Target, a DUF3127 domain-containing protein from the Bacteroidota/Chlorobiota group: MSFEIKGKVLKILDEQTGASKNGEWKRKDFVIETAEAYPKKICFSLWNDKIKQLETEAVEIGDEVRVMFNVASREYNGKWYNDITAYQIDNITRKEQEKGGIISPQPENEIINFDILASEEQDDDLPF

Starting design, an 88-residue helical minibinder: SNYFESLTKEEMAEERKNMSLDEVFDYIDERYAPAIEAAERGEKSPAVEKLYEYMQVAMAQMDGEEIKIFFSVMGNLMRLIPEALANQ

Folding the sequences together gives this model.
Amino acid sequence: MSFEIKGKVLKILDEQTGASKNGEWKRKDFVIETAEAYPKKICFSLWNDKIKQLETEAVEIGDEVRVMFNVASREYNGKWYNDITAYQIDNITRKEQEKGGIISPQPENEIINFDILASEEQDDDLPF
Amino acid sequence: SNYFESLTKEEMAEERKNMSLDEVFDYIDERYAPAIEAAERGEKSPAVEKLYEYMQVAMAQMDGEEIKIFFSVMGNLMRLIPEALANQ
Repeated sequence: MSFEIKGKVLKILDEQTGASKNGEWKRKDFVIETAEAYPKKICFSLWNDKIKQLETEAVEIGDEVRVMFNVASREYNGKWYNDITAYQIDNITRKEQEKGGIISPQPENEIINFDILASEEQDDDLPF
Repeated sequence: SNYFESLTKEEMAEERKNMSLDEVFDYIDERYAPAIEAAERGEKSPAVEKLYEYMQVAMAQMDGEEIKIFFSVMGNLMRLIPEALANQ
């Protein structure tokens, strides 16, 4: 089951890496705060190729984002642990800035955006 | 005494062999309890280094789903240990 939520980015944690049975794993967490009467903080994990979305969506601290994620839980030693795994991030702040600029697709602006997308492909991140 | 010395990487891999994830968690909690406490205090020590080494060896034998489960339980330690080891 997957979910979606909006919030303001509070923190972007350092990437962690290591070896696995089938190659290198990468993990990077970020924290948002929801805009409610009693705001909630949610720490999401991004894995492997999904981490590049922080770059392609130009996510910065203070930005409002929409995060699509999965939730699962596991019991160990009488305790329940929750996994909150993000798989897509939409940067609302950046999108609103582009909307305020009026022009959604522009050849000059596309050149900048294409460089970002091309860099992502050139990184040659291998899956696990 | 020093009857039980620290395990080598090969010995760690052999002990990890054929363990379930829950058995790996139990092993860490039982064998490395002092190292866990030291890492939580931010202390650099050989025991914390060996705990980190074991966790890395264990994860090297896991697939991607097992690693995600490992982090669901051990994620806090995976952050605290590198910080403790960076202290001089």

The site lay across the target's strands and an adjoining loop. Target W25 and W47 met binder helices 3 and 4, while target R74, Y76 and Y81 faced helices 2 and 4. The loop offered backbone hydrogen bonds at target K21. All structures and outcomes here were computed rather than measured, so every effect on binding is a prediction.

## Round 1: P82->R

Binder P82, in helix 4, had no steady contact with the target. With arginine there, the design scored level with the parent, meaning the best design so far, and the mutation was dropped. R82 lay against target Q16, but neither this contact nor removing a proline from the helix seemed to count for much.

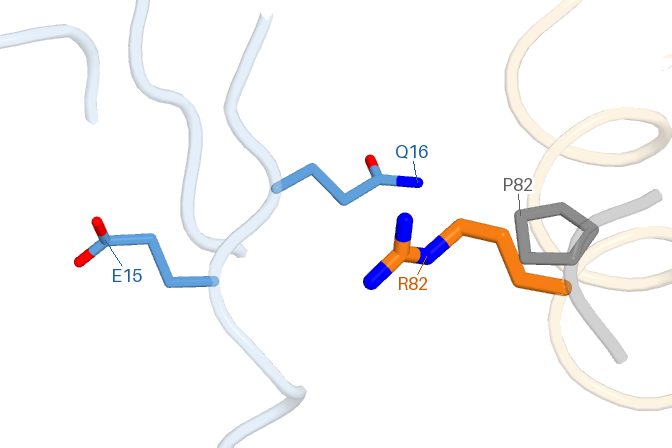
P82->R near target E15 and Q16, with the old side chain gray, the new one orange and target residues blue. Throughout, dashed lines are the polar contacts of just the one model drawn; the text goes by what most predictions agree on, which may be fewer bonds.

## Round 2: F25->Y

In helix 2, binder F25 rested on target Y76 and hydrogen-bonded to it through the backbone. Tyrosine scored about the same, so phenylalanine stayed. Both contacts survived, suggesting that the added hydroxyl had little to do.

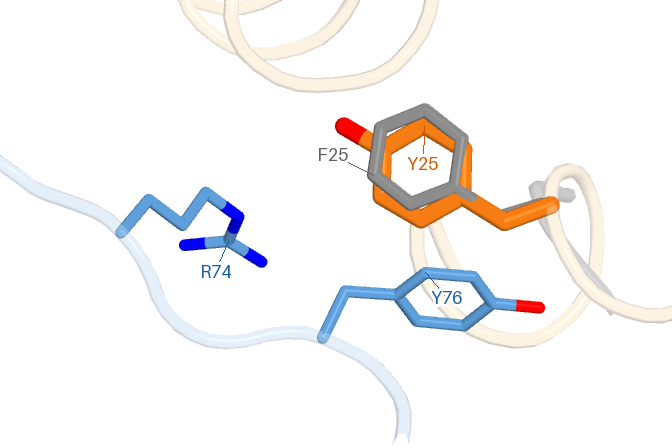
F25->Y beside target R74 and Y76.

## Round 3: M78->F

The backbone of binder M78, in helix 4, formed a hydrogen bond to target Q16. Phenylalanine scored on a par with the parent and was not kept. It preserved the bond and laid its ring against Q16. Elsewhere, binder A60 reached target A19, while binder F25 lost its backbone bond to target Y76, so small gains and losses may have cancelled.

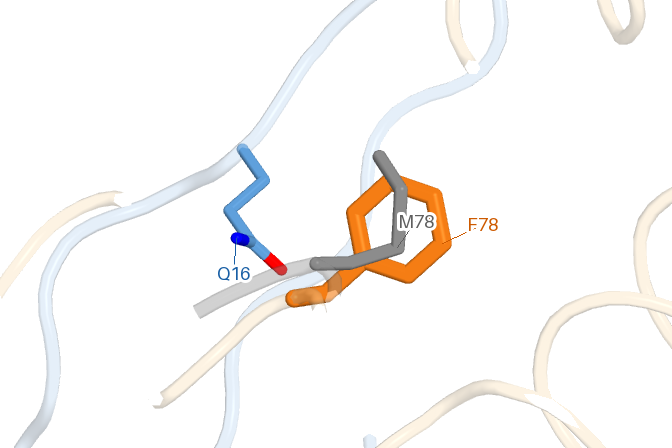
M78->F beside target Q16.

## Round 4: A60->Y

Binder A60, in helix 3, shared a backbone-to-backbone hydrogen bond with target K21. The tyrosine variant scored neither above nor below the parent and was set aside. Y60 added contact with target A19 and retained the bond, which probably depended little on the side chain.

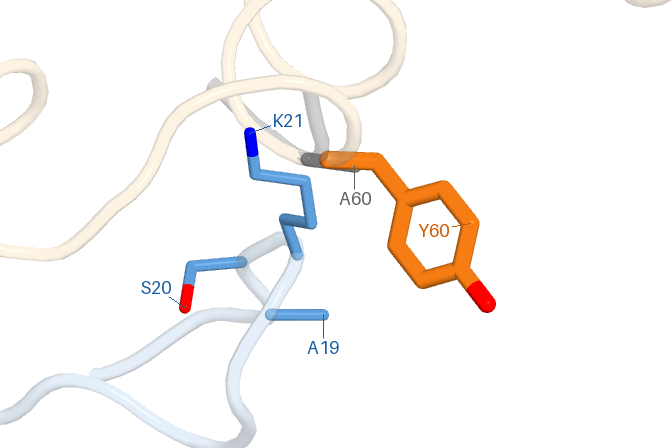
A60->Y with target A19, S20 and K21.

## Round 5: M78->L

Leucine replaced binder M78, whose backbone was bonded to target Q16. The two designs scored alike, and the parent stood. The bond persisted and binder A60 gained contact with target A19, but one aliphatic side chain apparently served as well as the other.

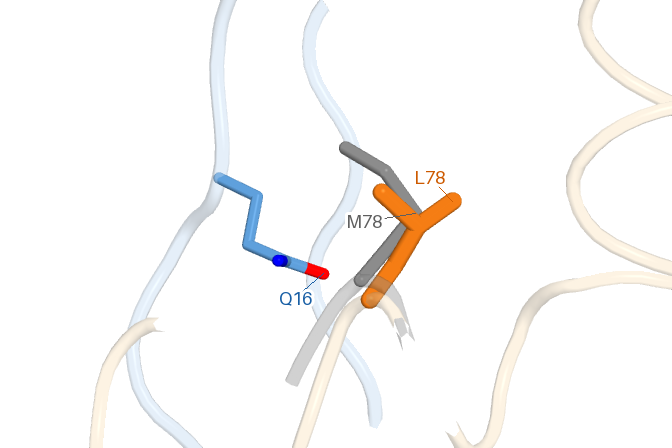
M78->L next to target Q16.

## Round 6: M59->I

Binder M59 leaned on target W25 from helix 3. Isoleucine scored even with the parent and was not adopted. It too met W25, and binder A60 again touched target A19. The tryptophan seemed to accept either a flexible or a branched hydrophobic partner.

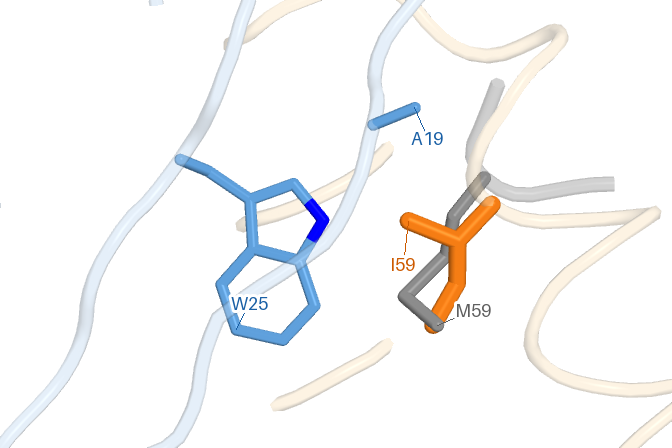
M59->I with target A19 and W25.

## Round 7: A60->T

Threonine took the place of binder A60, the backbone partner of target K21. This variant also scored level, leaving the parent in place. T60 held that bond and contacted target A19. Binder D22 settled against target Y76, while binder F25 and D29 lost their hydrogen bonds to it, shifts that appeared to have little net effect.

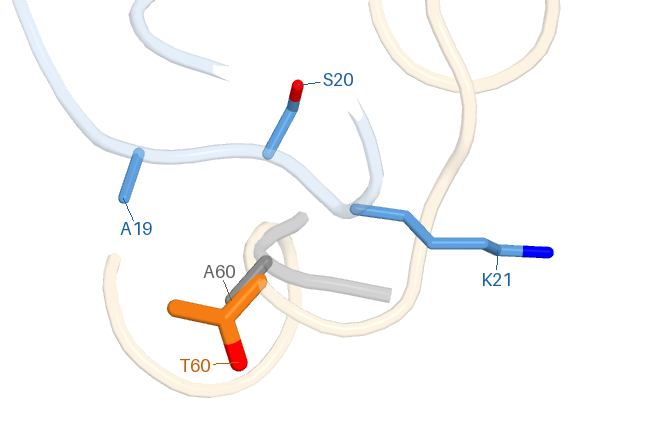
A60->T near target A19, S20 and K21.

## Round 8: M78->Y

Binder M78, linked to target Q16 by its backbone hydrogen bond, was changed to tyrosine. The design scored above the parent and succeeded it. Y78 packed against Q16, and the backbone bond disappeared. Phenylalanine had also packed there without benefit, and leucine had been neutral, which pointed to the hydroxyl. A ring with a polar tip may have suited the surroundings of the glutamine better, although no new hydrogen bond confirmed this.

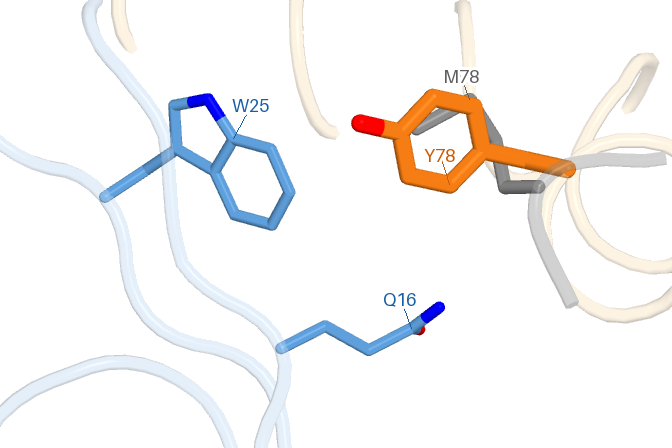
M78->Y with target Q16 and W25.

## Round 9: A84->I

In the new parent, binder A84 sat late in helix 4 with no consistent target contact. Isoleucine scored much the same and was dropped. It found no steady partner either, probably because the position lay too far from the interface.

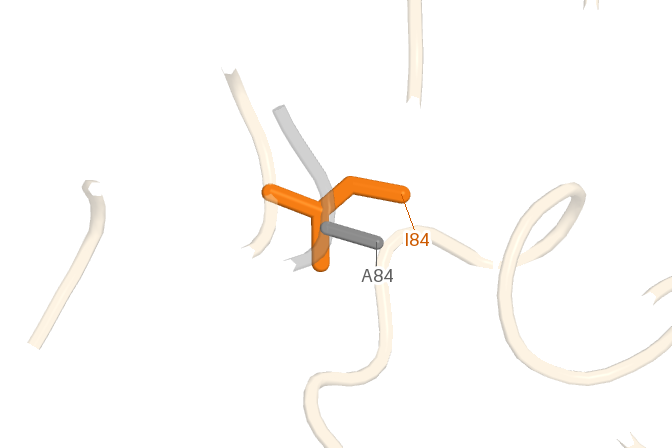
A84->I, with no target residue close enough to draw.

## Round 10: S72->E

Binder S72, in helix 4, only brushed target R74, Y81 and D83. Glutamate scored below the parent and was rejected. E72 pressed against target Y81, and binder R79 gained hydrogen bonds to target Q16 and the backbone of target D14. However, target Y76 lost its bonds to binder D29 and to the backbones of binder F25 and D26. A longer, negative side chain near the acidic target D83 may have pushed the binder out of position.

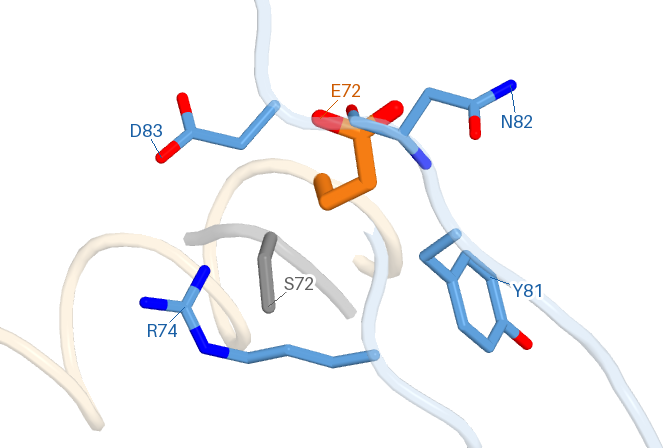
S72->E among target R74, Y81, N82 and D83.

## Round 11: A60->W

Binder A60, still bonded through its backbone to target K21, became tryptophan. The variant scored alongside the parent and went no further. Like tyrosine and threonine, W60 kept the bond and touched target A19, reinforcing the inference that side-chain size mattered little here.

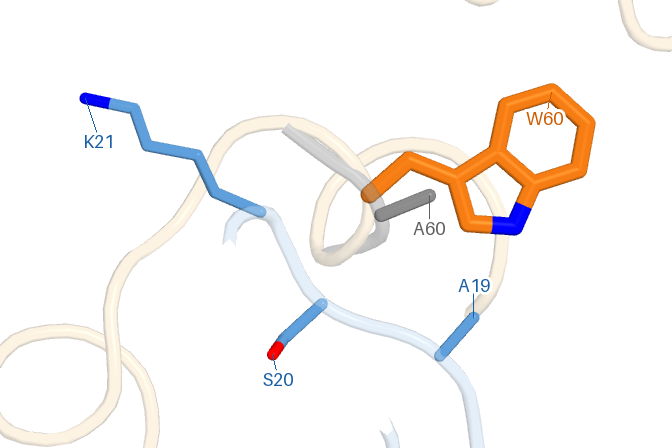
A60->W beside target A19, S20 and K21.

## Round 12: K68->L

Binder K68 lay against target W47 from helix 4. With leucine the design scored about as the parent did, so lysine remained. L68 maintained the contact, and binder S72 gained a hydrogen bond to target D83. Lysine had probably engaged the ring through its hydrocarbon stem, which leucine could mimic.

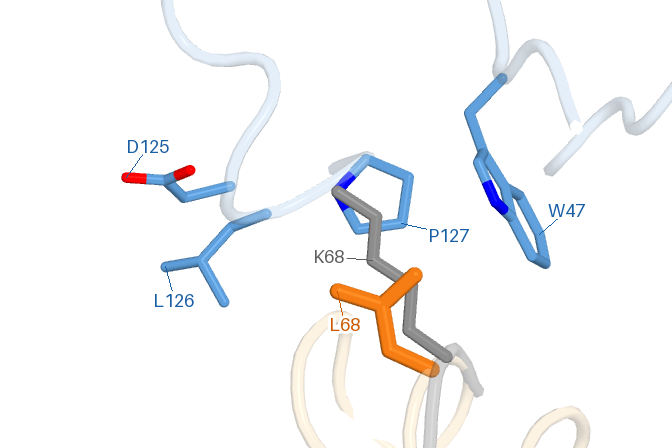
K68->L with target W47, D125, L126 and P127.

## Round 13: F71->P

Binder F71, in helix 4, nestled among target W25, R27 and W47. The proline variant scored far below the parent and was discarded. It could not be placed reliably on the target, so its contacts were unknown. Proline removed a large aromatic surface and also lacks the amide hydrogen that a regular helix needs; either loss could have been responsible.

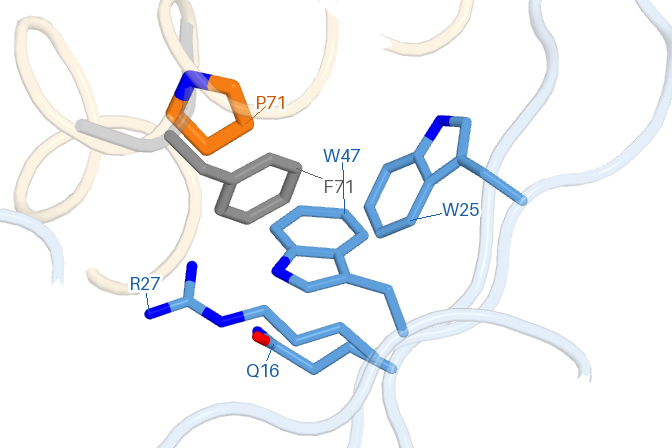
F71->P with target Q16, W25, R27 and W47.

## Round 14: I69->S

Binder I69, also in helix 4, made side-chain contact with target R74. Serine scored above the parent and was carried forward together with Y78. S69 only grazed R74, and binder F25 lost its backbone bond to target Y76, so the contacts did not explain the gain. Possibly a small polar residue was a better neighbor for the charged arginine than a bulky hydrophobic one.

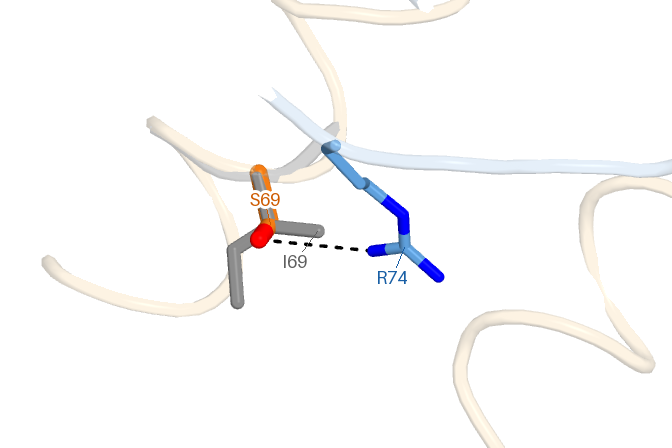
I69->S beside target R74.

## Round 15: E15->K

Binder E15, in helix 1, had no lasting contact with the target. The charge-reversed variant scored level with the new parent and was not retained. Lysine made no steady contact either, and was presumably too distant for its charge to matter.

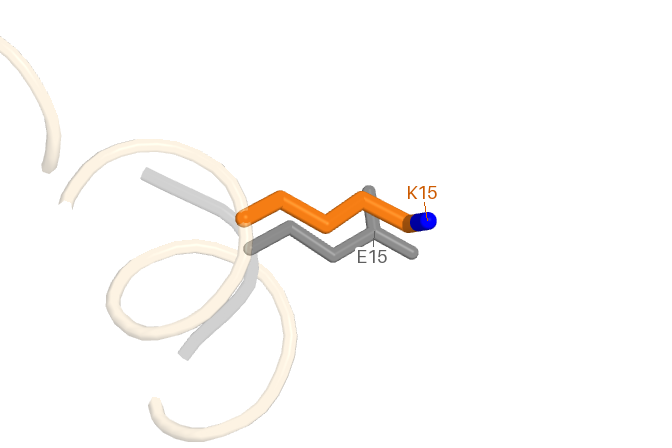
E15->K, with no target residue near enough to show.

## Round 16: L21->F

From helix 2, binder L21 made only glancing contact with target R74. Phenylalanine scored about equal to it, and the parent was unchanged. F21 likewise skimmed R74. Binder F25 met R74 and recovered its backbone bond to target Y76, while binder D29 packed against that tyrosine, but these additions seemed to contribute little.

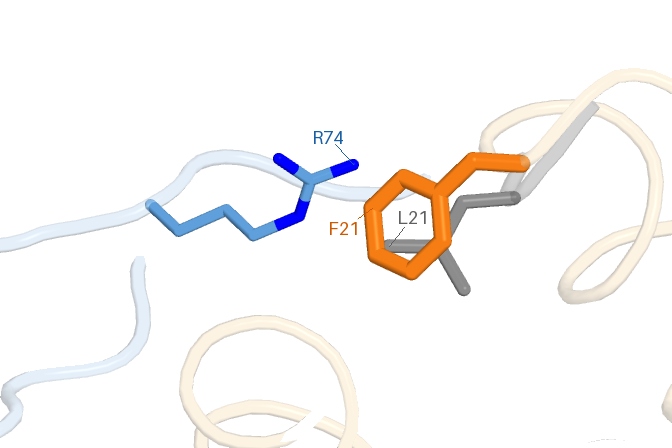
L21->F next to target R74.

## The resulting design

The best design carried M78->Y and I69->S and scored far above the start, with a confidently predicted interface.

Final sequence: SNYFESLTKEEMAEERKNMSLDEVFDYIDERYAPAIEAAERGEKSPAVEKLYEYMQVAMAQMDGEEIKSFFSVMGNLYRLIPEALANQ

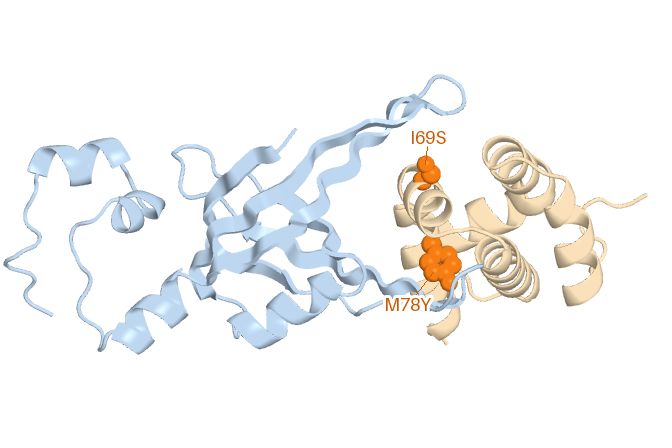
The final complex, with the target pale blue, the binder pale orange and the side chains from M78->Y and I69->S as orange spheres.

## What the target wants from a binder

The predictions favored hydrophobic cover for target W25 and W47, supplied by binder M59, I67, F71 and the stem of K68. Isoleucine at 59 and leucine at 68 served equally well. Binder F25 and V73 covered target Y76, with V73 also reaching target R74 and Y81.

Polar contacts surrounded this packing. Binder D26 and D29 hydrogen-bonded to target Y76, and salt bridges joined binder D22 to target R74 and binder R79 to target D29, though none of these was tested by mutation. The backbones of binder A60 and M62 held target K21, and position 60 tolerated varied side chains.

The predicted gains came from tyrosine at binder position 78, against target Q16, and a small polar serine at 69, near target R74. The models also favored keeping serine at 72, where it hydrogen-bonded to target D83 in the final design. They argued against glutamate there, and strongly against proline in place of the ring at 71. Extra contacts alone, or mutations away from the site, did not reliably improve predicted binding.